# Side-chain swaps in a minibinder against a mycobacterial WXG repeat protein

A tyrosine lies near the middle of the helical site on the target, a WXG repeat protein from Mycobacteriaceae. In the starting design, both helices of a 64-residue minibinder met that ring.

Target sequence: MPAGVIKLTNEEMLNIAQQGQSHCDSYSAQTRALVNVANEFATMHMRGAAGVAVLNKTTELQQTVDRMTQTSSEKYQGVGQFAQAGLNSTQEAQSRIMAIASA

Starting binder: MKAILRVLKRFQKKMASAFKEMMSLVDKIDGDDSEAAEKYIDILKKMKKTLTDEMEELEEILKK

Predicted structure:
């Protein structure tokens, strides 16, 4: 048997995708807040090398977070789309079975 | 799911590195900006927690 075989229903996969997307939204919001605070360091409270360094490092982190969050979000979206397609196909199969039984 | 966990592990490493660097930089910032420094650190801690929780959820799913 293949190692790591996992059985998930379409409903469970959809829930996982929705929870995963919620986490991705949290990272985006948290990163925006982080950049806002870094701008406060650079513009309002500090004008020295330390304030500029904080802003530069936060900007680098923002780019990394955006890339990785985008990748994660796309993968969760794929899981969700697959689960929804499975649910739709089940509904279509049921409709065809009911049509056959009527004939 | 393994691909998602792989991305999150890279993210966790980047977050840990960023946290360490920012703690070092914040220690060089004297008390005038302590409130903003606290906000910055709190946000980093929340990001680490969110990421750790998500990874634990996925690891449990993959063990089933």
């Amino acid at each position: 048997m293949p190692a790591g075989v996992i059985k998930l229903t379409n409903e469970e996969m959809l829930n996982i995708a929705q929870q995963g997307q919620s986490h991705c939204d949290s990272y985006s919001a948290q990163t925006r807040a982080l950049v806002n605070v870094a701008n406060e360091f650079a513009t309002m409270h500090m004008r020295g090398a330390a304030g500029v360094a904080v802003l530069n490092k936060t900007t680098e982190l923002q780019q990394t977070v955006d890339r990785m969050t985008q990748t994660s979000s796309e993968k969760y979206q794929g899981v969700g789309q697959f689960a929804q397609a499975g649910l739709n196909s089940t509904q279509e199969a049921q409709s065809r079975i009911m049509a056959i039984a009527s004939a | 799911m393994k691909a998602i966990l792989r991305v999150l592990k890279r993210f966790q490493k980047k977050m840990a590195s960023a946290f360490k660097e920012m703690m070092s930089l914040v220690d060089k910032i004297d008390g005038d900006d302590s409130e903003a420094a606290e906000k910055y650190i709190d946000i980093l801690k929340k990001m680490k927690k969110t990421l750790t929780d998500e990874m634990e959820e996925l690891e449990e799913i993959l063990k089933k």

All structures and binding effects described here were computed, not measured. Each mutant was made from, and compared with, the best design so far, called the reference.

## 1. F11L/K64F

Binder F11, in helix 1, packed against target Y27, V65 and M68, while the terminal K64 had no steady contact. The mutant was classified as roughly neutral for predicted affinity and was set aside. L11 touched target M68 and T71, and F64 grazed I6. Binder L8 gained contacts as residues nearer the N-terminus lost some, so the changes may have balanced.

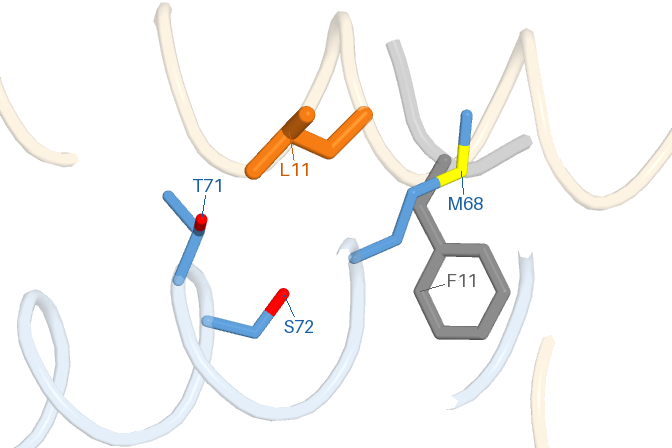
F11L near target M68, T71 and S72, with the old binder overlaid on the new pose (old side chain gray, new orange, target residues blue). These views use one predicted model apiece and draw its polar contacts as dashes; the text follows the consensus of the predictions, so the two can differ.

## 2. L51M

Binder L51, in helix 2, rested on target Y27. L51M greatly weakened predicted binding and was dropped. No reliable pose emerged, but the longer, more flexible methionine may have fitted the ring less well than leucine.

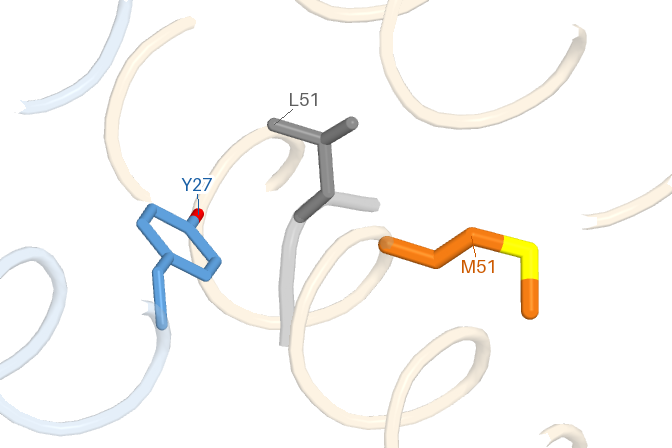
L51M beside target Y27, overlaid on the reference pose.

## 3. A36M/E54Y

In helix 2, binder A36 touched target F41, while E54 lay against target H23 and Y76 and hydrogen-bonded to Y27 and Y76. The predicted consequence was much weaker binding, with no dependable pose, and the pair was discarded. Losing a carboxylate that bridged the tyrosine hydroxyls was a plausible cause, although A36M was not tested separately.

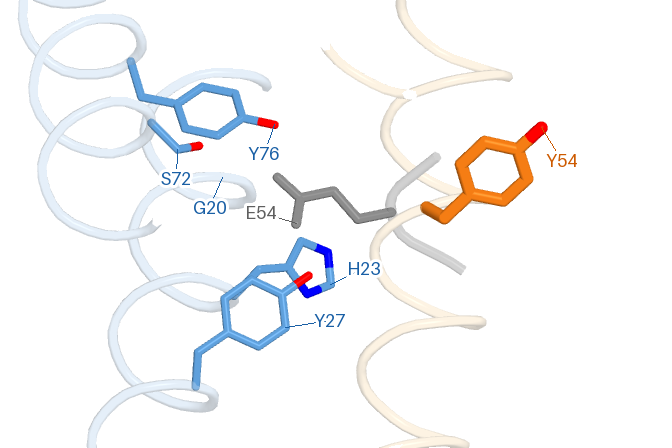
E54Y among target H23, Y27 and Y76, overlaid on the reference pose.

## 4. I29R

Binder I29, in the loop between the helices, packed against target F41 and M46. The mutant was classified as strongly affinity-reducing in the prediction and was not kept. Its placement was uncertain, but a long, charged arginine probably suited this nonpolar patch poorly.

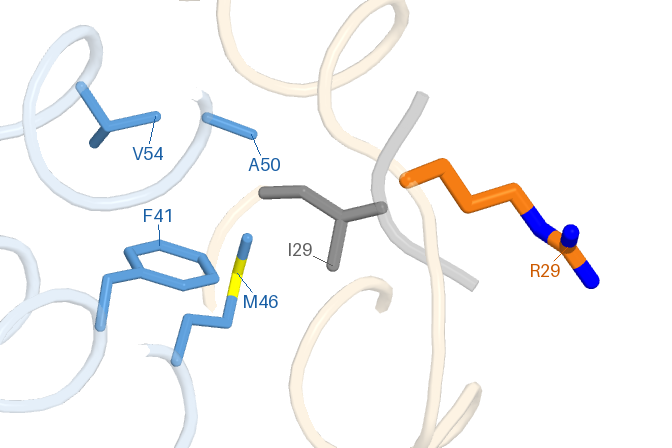
I29R near target F41, M46 and V54, overlaid on the reference pose.

## 5. F11Y/E21Q/K46S

Binder F11 contacted target Y27, V65 and M68, E21 formed a salt bridge with target K57, and K46 brushed target Q30. The swaps weakened predicted binding and were rejected. Without a trustworthy pose, the effect of the added hydroxyl at position 11 could not be separated from that of the charges removed.

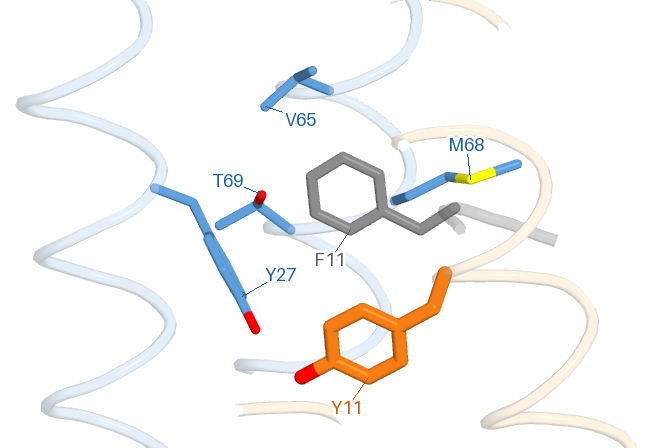
F11Y near target Y27, V65 and M68, overlaid on the reference pose.

## 6. V7L/M47N

Binder V7, in helix 1, touched target M68 and T71, and M47, in helix 2, lay on target Q30. The computed consequence was a large loss of binding, so the reference stood. The pose was unresolved. Leucine may have crowded its neighbors, or the short, polar asparagine may have failed to replace methionine's packing.

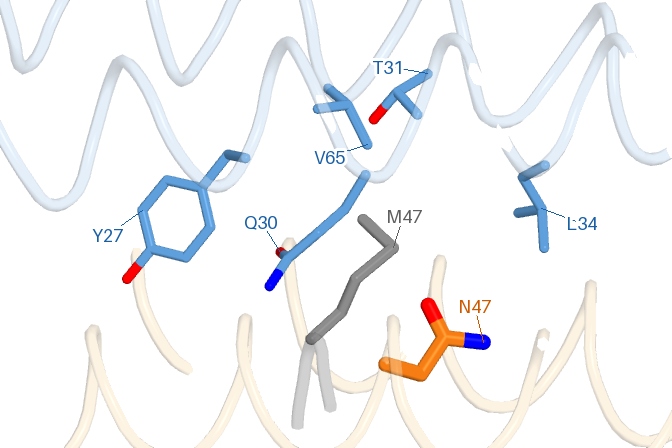
M47N near target Q30, T31 and L34, overlaid on the reference pose.

## 7. T50N

Binder T50, in helix 2, packed on target Y27 and hydrogen-bonded to Q30. The mutant was classified as affinity-enhancing in the prediction and became the reference. N50 stayed against Y27 but now hydrogen-bonded to both the backbone and side chain of target H23. An amide can donate and accept hydrogen bonds, and this anchoring probably outweighed the lost Q30 bond.

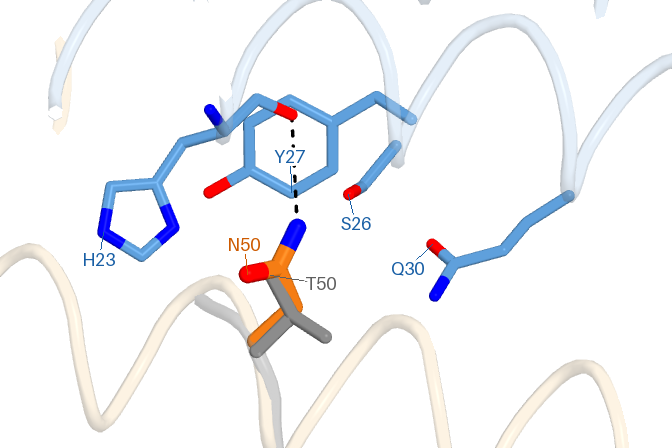
T50N among target H23, S26, Y27 and Q30.

## 8. V26W/I43W/L51G

Binder V26 had no steady target contact, I43 packed against target Q30, A33 and L34, and L51 met target Y27 through packing and a backbone hydrogen bond. The swaps sharply weakened predicted binding, left no credible pose and were abandoned. The tryptophans may have been too bulky, while glycine removed a packing side chain and could have destabilized helix 2.

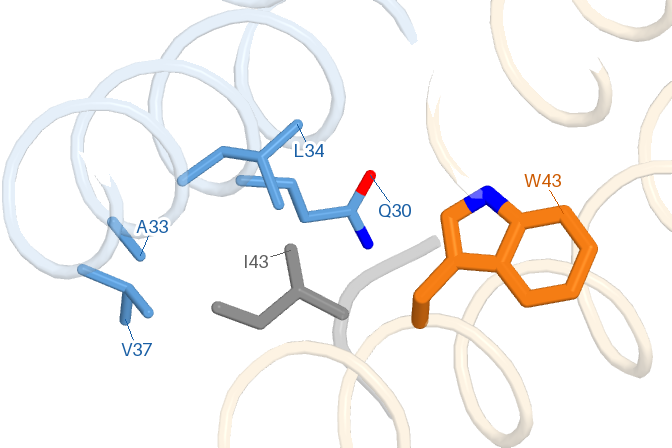
I43W near target Q30, A33, L34 and V37, overlaid on the reference pose.

## 9. F11N/I41V

Binder F11 still lay against target Y27, V65 and M68, whereas I41, in helix 2, made no lasting target contact. The predicted consequence was stronger binding, and both swaps were carried forward. N11 touched target M68 and hydrogen-bonded to its backbone and to S72. Binder L8 gained packing on target S72 and K75, though E21 lost packing on K57. Since V41 remained off the interface and leucine at position 11 had brought no gain in mutant 1, the new hydrogen bonds were the likeliest explanation, although F11N was not isolated.

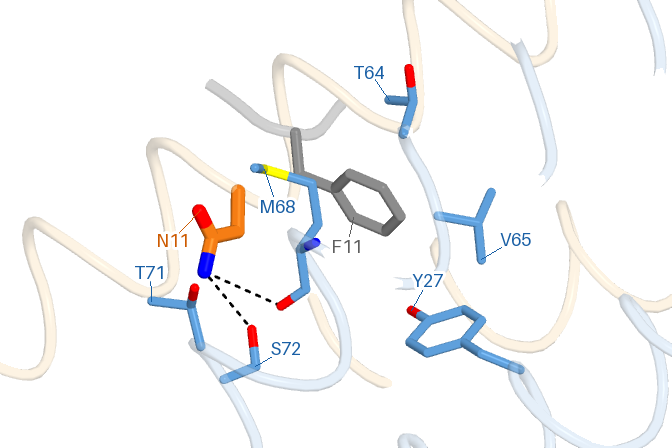
F11N near target Y27, V65, M68 and S72.

## 10. M15L

Binder M15, in helix 1, packed against target Y27 and M68. The mutant was classified as about neutral for computed affinity, and methionine was retained. L15 kept those contacts and added target V65, which binder F19 and M47 lost as F19 reached Y27. The nonpolar packing appeared to be merely redistributed.

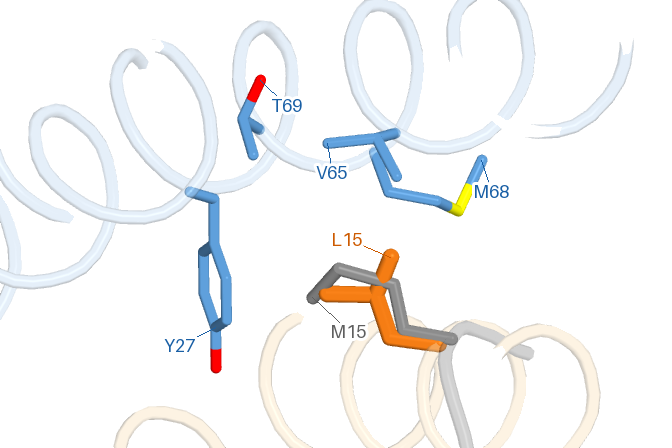
M15L near target Y27, V65 and M68.

## 11. E57L

Binder E57, late in helix 2, lay against target H23 and hydrogen-bonded to it. E57L was predicted to weaken binding severely and was discarded. No reliable pose was obtained, but leucine cannot form that side-chain bond, suggesting that the histidine needed a polar partner here.

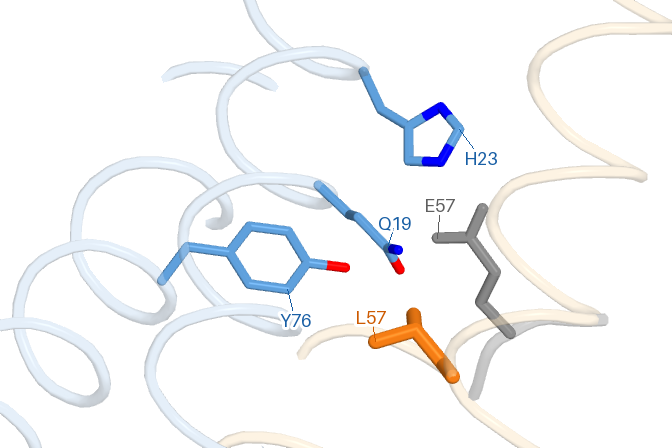
E57L near target Q19, H23 and Y76, overlaid on the reference pose.

## 12. L8I/I29V/K39R

Binder L8 contacted target S72, K75 and Y76, and I29 contacted target F41 and V54. Binder K39 lay on target V37 and formed a salt bridge with E40. Despite the conservative chemistry, the predicted consequence was far weaker binding, and the mutant was dropped. The uncertain pose left the cause open, though the shorter valine may have underfilled the F41 patch.

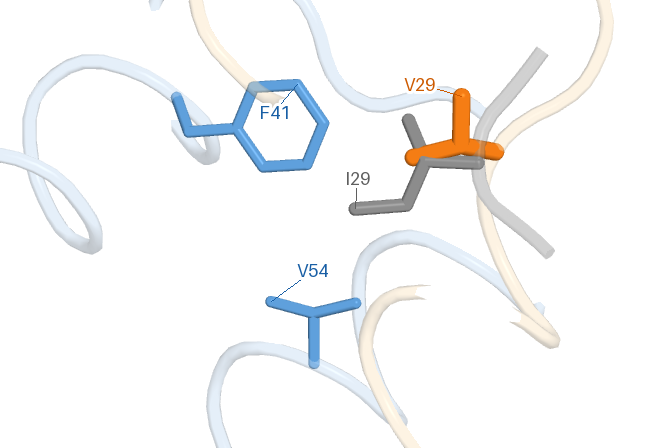
I29V beside target F41 and V54, overlaid on the reference pose.

## 13. F19M/M47P/D53M

Binder F19 packed on target L61 and V65, M47 touched target Q30, T31 and V65, and D53 barely reached target H23. The mutant was classified as strongly affinity-reducing in the prediction and was rejected. M19 moved to target Y27, P47 touched Y27 and Q30, and M53 had no steady contact. Binder N50 lost its hydrogen bonds to H23, possibly because proline distorted helix 2, although no swap was isolated.

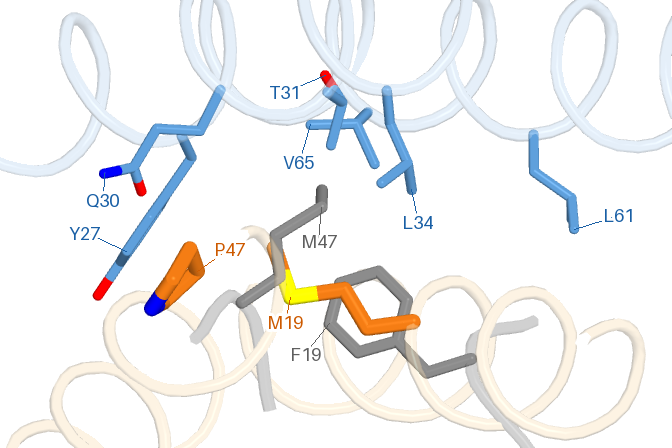
M47P and F19M near target Y27, Q30, T31, L61 and V65.

## 14. D33L

Binder D33, in the connecting loop, touched target F41 and H45 and hydrogen-bonded to H45. D33L weakened predicted binding and was not adopted. L33 kept only the F41 contact, so the lost histidine interaction probably explained the decline.

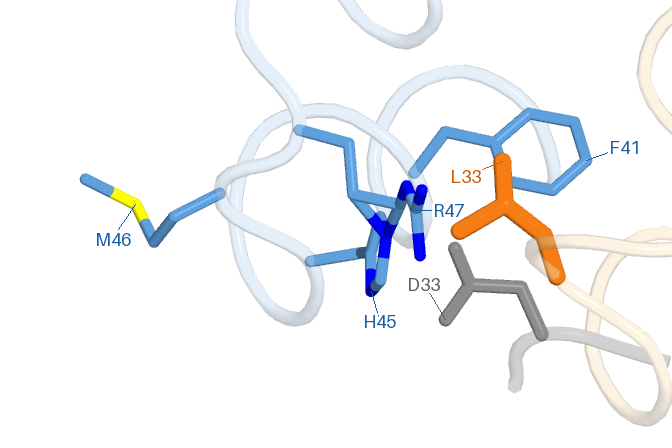
D33L near target F41, H45 and M46.

## 15. A36I/Y40L/K46Q

Along helix 2, binder A36 touched target F41, Y40 packed on target L34, V37 and A38 and hydrogen-bonded to T58, and K46 skimmed target Q30. The computed consequence was stronger binding, and this mutant became the reference. I36 reached target E40 as well as F41, L40 kept the nonpolar contacts without the hydrogen bond, and Q46 made a backbone hydrogen bond with Q30. Binder M22 now packed on T58 and L25 on target A53, although binder E21 approached the like-charged target E60. Replacing the bulky tyrosine may have let helix 1 settle closer, but no single swap could be credited.

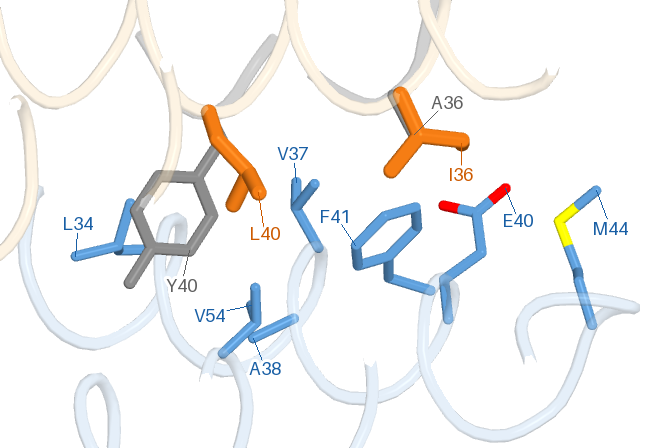
Y40L and A36I along target L34, V37, A38, E40 and F41.

## 16. I29F/N50Y

Binder I29 packed on target F41 and V54, while N50 lay against target H23 and Y27 and hydrogen-bonded to H23. The mutant was classified as greatly reducing predicted affinity and was discarded. F29 kept its contacts and added target A50, whereas Y50 packed on target S26, Y27 and Q30 without bonding to H23. Binder Q46, E57 and K64 also lost interactions. Loss of the H23 anchor was a likely cause, though I29F may have contributed.

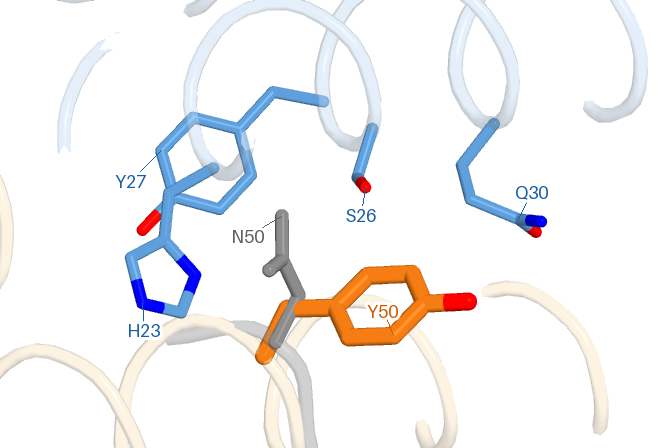
N50Y among target H23, S26, Y27 and Q30.

## 17. K39R/Q46A

Binder K39 rested on target V37, and Q46 made a backbone hydrogen bond with target Q30. The swaps left predicted binding essentially unchanged and were not retained. R39 added a salt bridge to target E40, while binder L25 lost target A53. Binder A46 kept the backbone bond, suggesting that the glutamine side chain was dispensable.

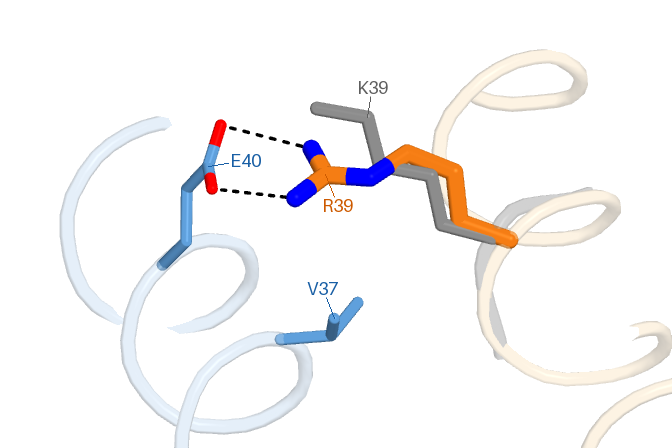
K39R beside target V37 and E40.

## 18. L8I/I36S

Binder L8 packed against target S72, K75 and Y76, and I36 against target E40 and F41. The predicted consequence was preserved binding, and the reference was kept. I8 held the same contacts, while S36 touched only F41, which binder L40 now also reached, perhaps compensating. Tolerance of L8I here and K39R in mutant 17 pointed to I29V as the liability in mutant 12, although the backgrounds differed.

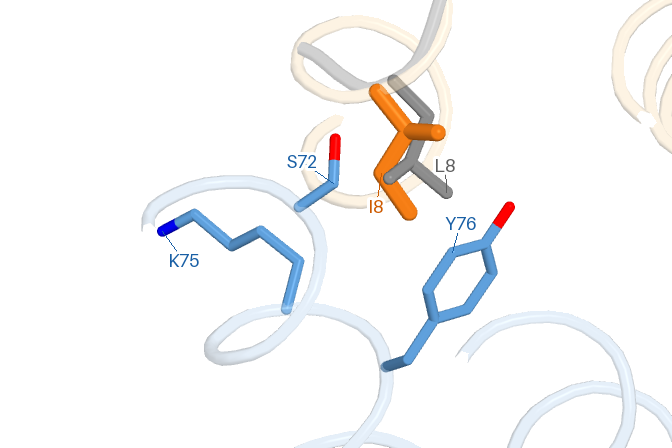
L8I beside target S72, K75 and Y76.

## The resulting design

The best design was mutant 15, which carried F11N/A36I/Y40L/I41V/K46Q/T50N. It had a confidently modelled interface and far better predicted binding than the start.

Final binder: MKAILRVLKRNQKKMASAFKEMMSLVDKIDGDDSEIAEKLVDILKQMKKNLTDEMEELEEILKK

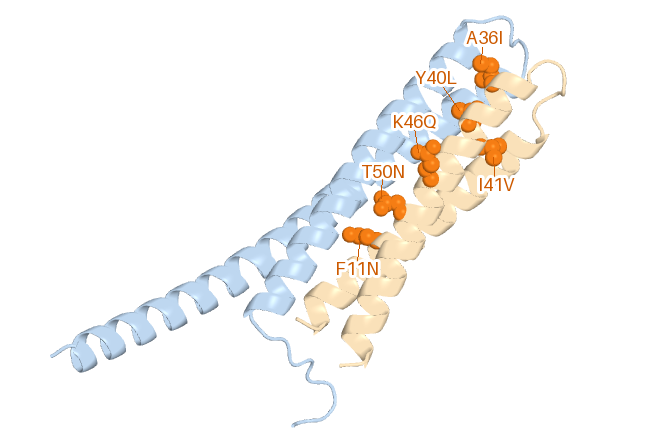
The final complex, with the target pale blue, the binder pale orange and side chains that differ from the start as orange spheres.

## What the target wants from a binder

The predictions favored polar partners around target H23, Y27 and Y76: asparagine at binder position 50 and glutamate at 54 and 57. They also favored asparagine at 11, bonding to target S72 and the M68 backbone, and aspartate over leucine at 33. The evidence for positions 11 and 54 came only from combined swaps.

Elsewhere, the favored designs used fitted nonpolar side chains: binder L51 on target Y27, I29 on F41 and V54, L40 and I43 on L34 and V37, and M15 and F19 around Y27 and V65. Binder positions 8, 15, 36, 39 and 46 tolerated some variation.

The predictions argued against replacing the polar anchors with hydrophobic residues, placing arginine at 29 or using methionine at 51. Less directly, they disfavored resizing I29 and introducing tryptophan, glycine or proline on the binding face of helix 2.